# A nanobody against ferrous iron transport protein A

The nanobody covered a patch of ferrous iron transport protein A, from Micrococcales, where two helices lay beside a strand and neighbouring loops. Much of this surface was nonpolar, interspersed with polar and charged groups.

Target: MTLHESPVGASFRVTAVRLSAPAALRLSEMGIRLGTLAYVSQRAAFGGRVVAVAGSRFALDGGTAGLIDVEALAGRP

Starting nanobody: QVQLVESGGGLVQAEGSLRLSCLVSGDYFGDASLGWYRQAPGKQREFVARIASDGSTNYADSVRGRFTISKDNSKKTLYLQMGSLQPEDTAVYYCRLDFLFPYWGQGTQVTVSS

Residues are numbered sequentially along each chain, not by an antibody scheme. All structures and effects described here were computed, not measured.

In the binder's first binding loop, CDR1, D27 rested on target P22 and Y28 on target A23. Binder D31 lay against target L19, S20 and A23, hydrogen bonding to the side chain and backbone of S20, while the backbone of binder S33 bonded to target D61. Framework F47 and R50 of CDR2 met target F46. In CDR3, F99 covered target L19, A23, R26 and L27, and L100 touched target R26, L27 and M30.

## Contacts across the three loops

For the R50K, L100Y mutant, predicted affinity fell relative to the starting design. It could not be placed reliably on the target, so its contacts were unknown. Lysine may have covered target F46 less well than arginine's flat end, or tyrosine may have fitted poorly beside target L27 and M30.

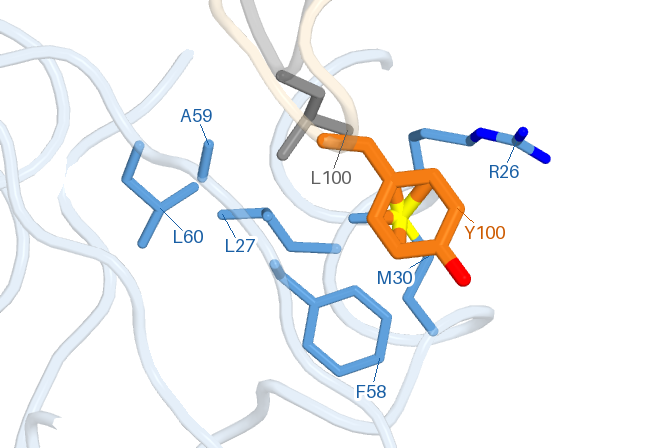
L100Y beside target R26, L27, M30 and F58, with the old side chain gray, the new one orange and target residues blue. Dashes in these pictures mark polar contacts in a single prediction; only those that persist from model to model count as bonds in the text.

D31N, S33R and S53R together were predicted to reduce affinity compared with the starting design. No dependable binding arrangement emerged. The mutant removed the charge facing target S20 and put long arginines where serines had sat near target D61 and G63, so crowding was one possible cause.

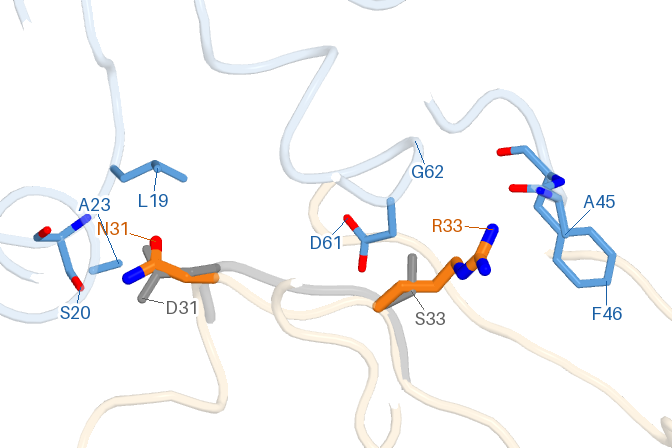
D31N and S33R, laid onto the earlier design's pose, near target S20, F46 and D61.

With D27E, Y28M and F99H, the binder was expected to hold the target more loosely, and its position became uncertain. All three original residues had touched the target helix bearing P22 and A23. Histidine, being more polar than phenylalanine, may have suited target L19 and L27 poorly, although its effect was not isolated.

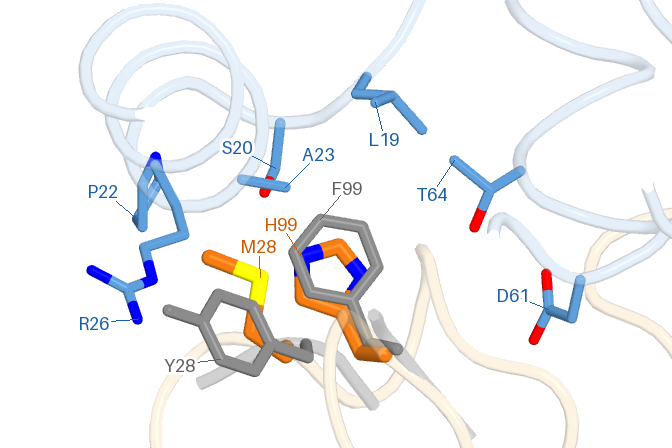
F99H and Y28M, laid onto the earlier design's pose, near target L19, P22, A23 and R26.

For D31S, modelled binding remained about the same. Serine gave up the bonds to target S20, but its backbone bonded to target T64. Binder S53 gained bonds to target D61 and the T64 backbone, and binder F99 reached target L60, while binder F47 left target F46. These changes apparently balanced, and the starting design was retained.

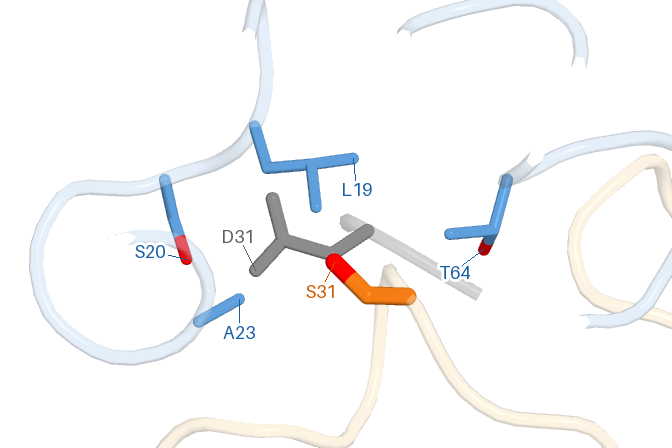
D31S beside target L19, S20, A23 and T64.

The computed result for D27E, S53R and N58S was a loss of binding relative to the starting design. Binder D27 had rested on target P22, S53 had grazed target G63 and L67, and N58 had brushed target F46. The mutant had no reliable placement. Both mutants containing S53R had now fared worse, suggesting, without proving, that arginine was too bulky there.

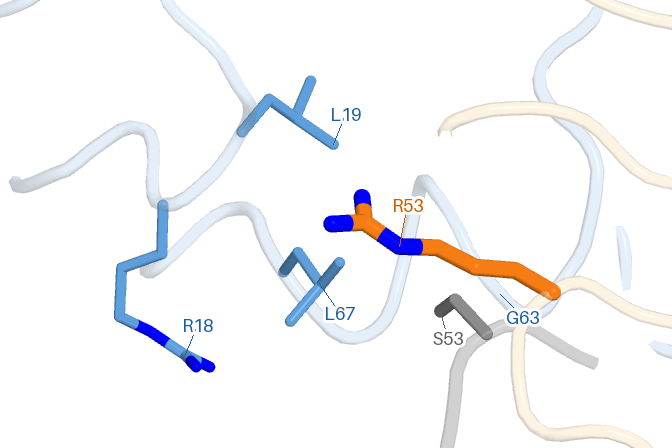
S53R beside target R18, L19, G63 and L67.

For the Y28K, D98E mutant, predicted affinity fell. Lysine replaced the ring on target A23 and may have brought positive charge near target R26. Glutamate lengthened an acidic side chain already close to target D61. Either could have caused repulsion, but the complex was too uncertain to tell, and the starting design remained the best so far.

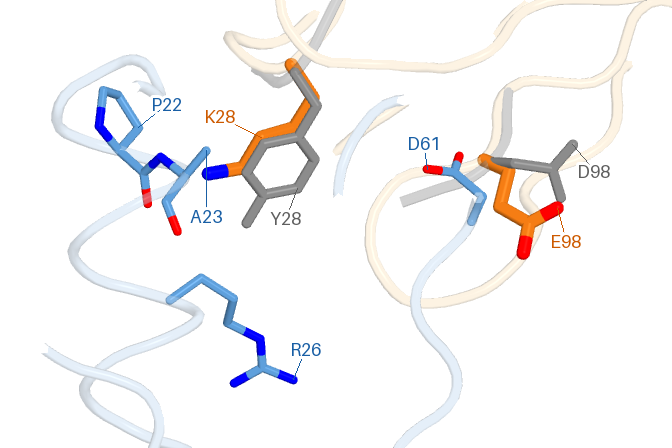
Y28K and D98E, laid onto the earlier design's pose, near target A23, R26 and D61.

## CDR2 and the helix at target G63

S53N was predicted to enhance affinity compared with the starting design. Where serine had only skimmed target G63 and L67, asparagine settled against G63 and hydrogen bonded to its backbone. Glycine leaves the backbone accessible, and the longer amide side chain seemed to have the reach to use it.

Target D61 also gained a hydrogen bond from the side chain of binder S33 and a salt bridge with binder R50. One mutation thus appeared to organise several neighbouring contacts, and it was carried forward.

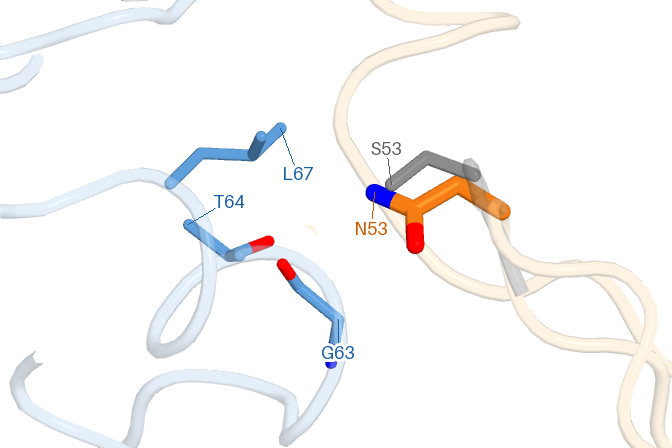
S53N beside target G63, T64 and L67.

## CDR3, the target strand and the rim

When S56T, D98H and L100I were added, modelled binding improved over the S53N design. Binder H98 lay against target A59, replacing an aspartate that may have been repelled by target D61. Binder L100 had been touching only target R26 and L27 at this stage; isoleucine, which branches nearer the backbone, also reached M30 and F58. Binder position 56 made no lasting contact in either form. The CDR3 mutations were the likelier contributors, but credit could not be divided, and all three were kept.

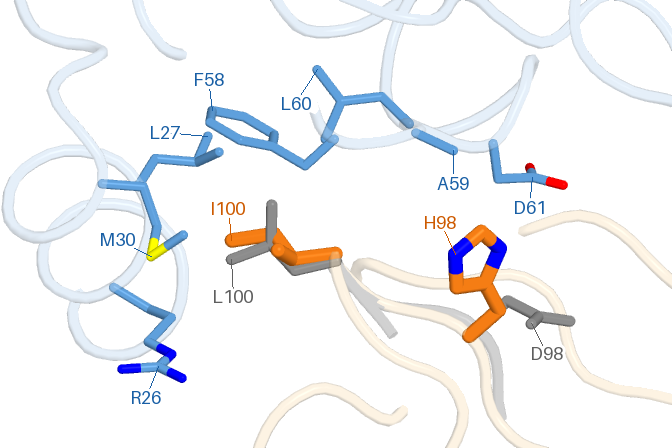
L100I and D98H beside target L27, M30, F58, A59 and D61.

The computed result for G30D and F101Q was a gain in binding over the best design so far. Binder position 30, in CDR1, had no persistent contact before or after. Binder F101 had leaned on target R26 and M30, whereas glutamine scarcely reached R26. The contacts did not explain the gain. Both mutations were carried forward.

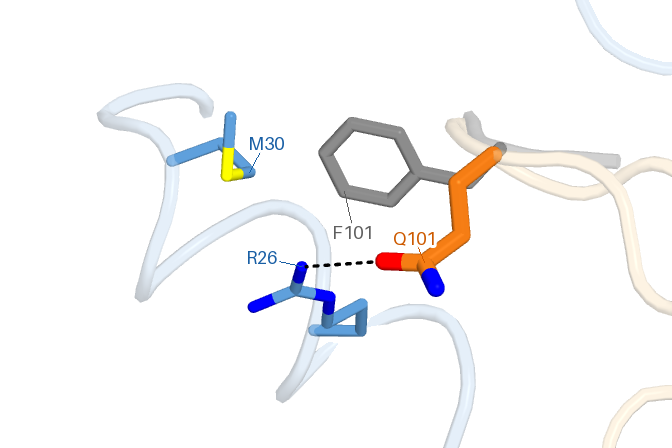
F101Q beside target R26 and M30.

## CDR1 and the surface around target S20 and A23

For the Y28F mutant, predicted affinity stayed about level with the best design so far. By now binder Y28 covered target P22, A23 and R26, and phenylalanine did the same. The tyrosine hydroxyl therefore seemed dispensable, but removing it offered no advantage, and Y28 stayed.

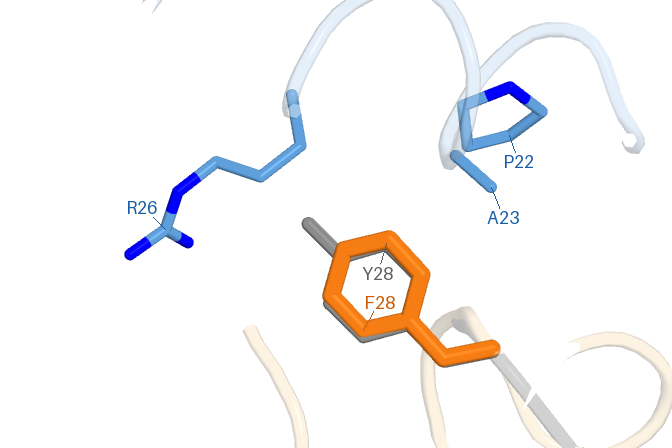
Y28F beside target P22, A23 and R26.

Y28E with S33A was predicted to reduce affinity greatly, and no trustworthy complex was obtained. Glutamate might have been attracted to target R26, but it lacked the broad ring that had also covered P22 and A23. Alanine removed the hydroxyl that had bonded to target D61. Either loss could have mattered, and neither mutation was kept.

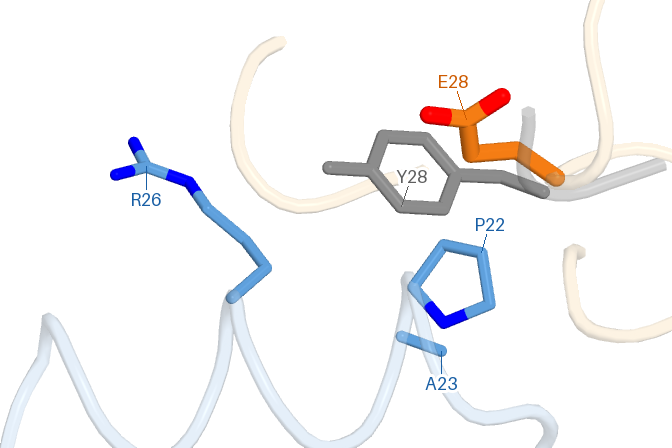
Y28E, laid onto the earlier design's pose, near target P22, A23 and R26.

With D31E and F99L, the binder was expected to bind far more loosely than the best design so far. Binder D31 had linked target S20 and T64 through hydrogen bonds, and binder F99 had spanned target L19, A23, R26, L27 and T64. The mutant's placement was unresolved, but a longer acid and a smaller hydrophobic group may have disturbed the fit across both helices.

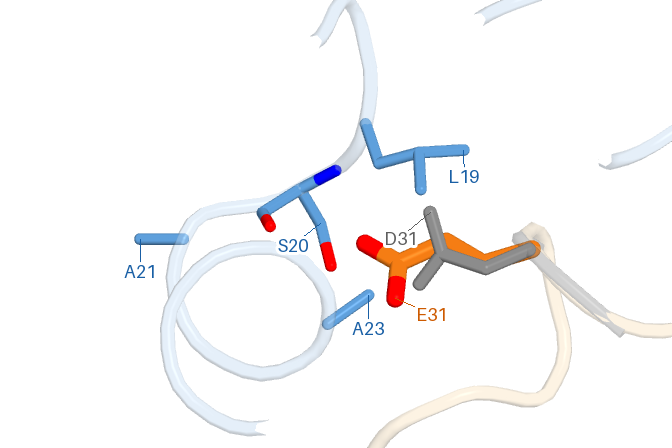
D31E, laid onto the earlier design's pose, near target L19, S20 and A23.

For Y28F, D31E and D54S, modelled binding deteriorated sharply. Binder E31 kept the hydrogen bonds but left target L19, F28 left target P22, and position 54 still made no regular contact. Binder N53 lost its bond to target G63, and F99 parted from target L27 and T64, although R50 gained a bond to the target F46 backbone. Because Y28F alone had been neutral, displacement by the longer glutamate was a plausible cause, though D54S could not be excluded.

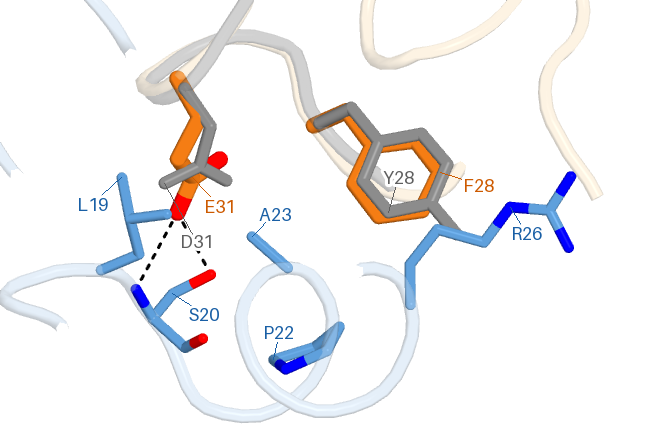
D31E and Y28F beside target L19, S20, P22, A23 and R26.

The computed result for D27E and D31S was a large loss of binding relative to the unchanged best design so far. Binder E27 still touched target P22, but S31 retained only a bond to the target S20 side chain. Binder N53 again lost its bond to target G63 and F99 its contact with target T64, while R50 bonded to the target F46 backbone.

D31S had been tolerated in the starting design. Either D27E added a cost, or the revised interface depended more heavily on aspartate: a neutral mutation need not stay neutral as its surroundings change.

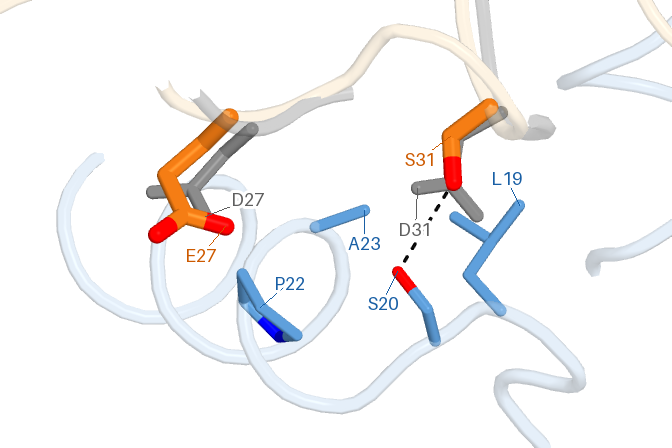
D31S and D27E beside target L19, S20, P22 and A23.

## The polar network around target D61

For the Y28F, N53Q mutant, predicted affinity fell far below that of the best design so far. Binder F28 preserved the ring's contacts. Binder Q53 still touched target G63, but bonded to D61 and T64 instead of the G63 backbone, and binder D31 lost its backbone bond to target T64. Given the neutral result for Y28F alone, glutamine's extra carbon was the probable cause. Its new hydrogen bonds apparently did not compensate for those displaced.

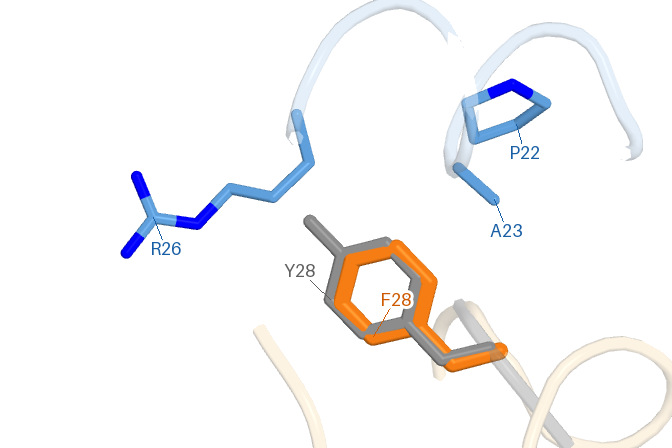
Y28F beside target P22, A23 and R26.

S33K, R50F and I100L together were predicted to reduce affinity greatly. Binder K33 still touched target D61 and F50 still met target F46, but the hydrogen bond and salt bridge to D61 were gone. Leucine at binder position 100 fell short of target M30 and F58. Binder D31 and N53 also lost their bonds to target T64 and G63, and binder F47 left target F46. The damage could not be assigned to one mutation, and none was kept.

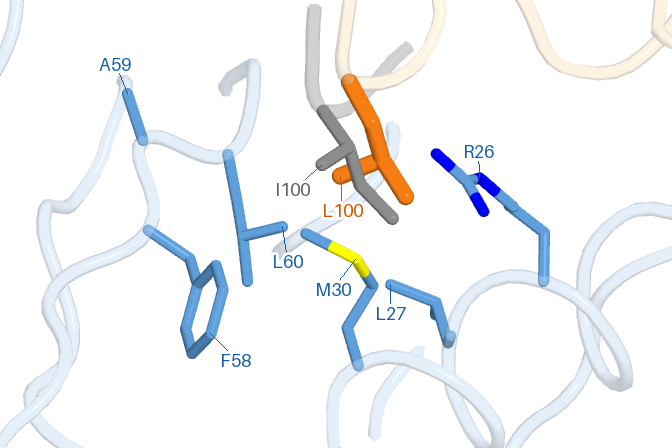
I100L beside target R26, L27, M30 and F58.

## The whole interface

The best design overall carried G30D, S53N, S56T, D98H, L100I and F101Q. It was predicted to bind far better than the starting nanobody, with moderate confidence in the modelled interface.

Final nanobody: QVQLVESGGGLVQAEGSLRLSCLVSGDYFDDASLGWYRQAPGKQREFVARIANDGTTNYADSVRGRFTISKDNSKKTLYLQMGSLQPEDTAVYYCRLHFIQPYWGQGTQVTVSS

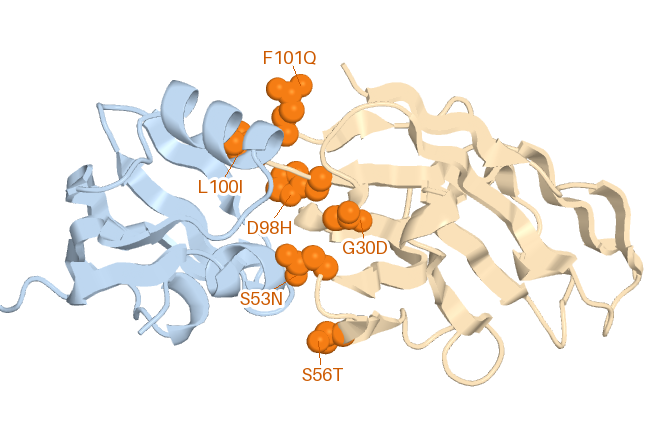
The final complex, with the target pale blue, the binder pale orange and side chains that differ from the start as orange spheres.

The predictions favored a binder that laid nonpolar side chains along one target helix. This meant an aromatic ring, tyrosine or phenylalanine, at binder position 28, phenylalanine at 99 over target A23, R26 and L27, and isoleucine at 100 extending to target M30 and F58. Binder H98 on target A59, and the peripheral D30, T56 and Q101, were supported only in combinations, as was I100.

Beside this patch, the predictions favored polar groups of suitable length: binder D31 for target S20, S33 and R50 for target D61, and N53 for the target G63 backbone. Binder F47, R50 and N58 covered target F46. Asparagine at 53 had the clearest support, having improved predicted binding on its own.

The changes to avoid, judged mostly from combined mutations, were longer side chains at binder positions 31, 33 and 53, loss of the S33 hydroxyl, replacement of R50, and exchange of the large rings at 28 or 99 for smaller or charged groups.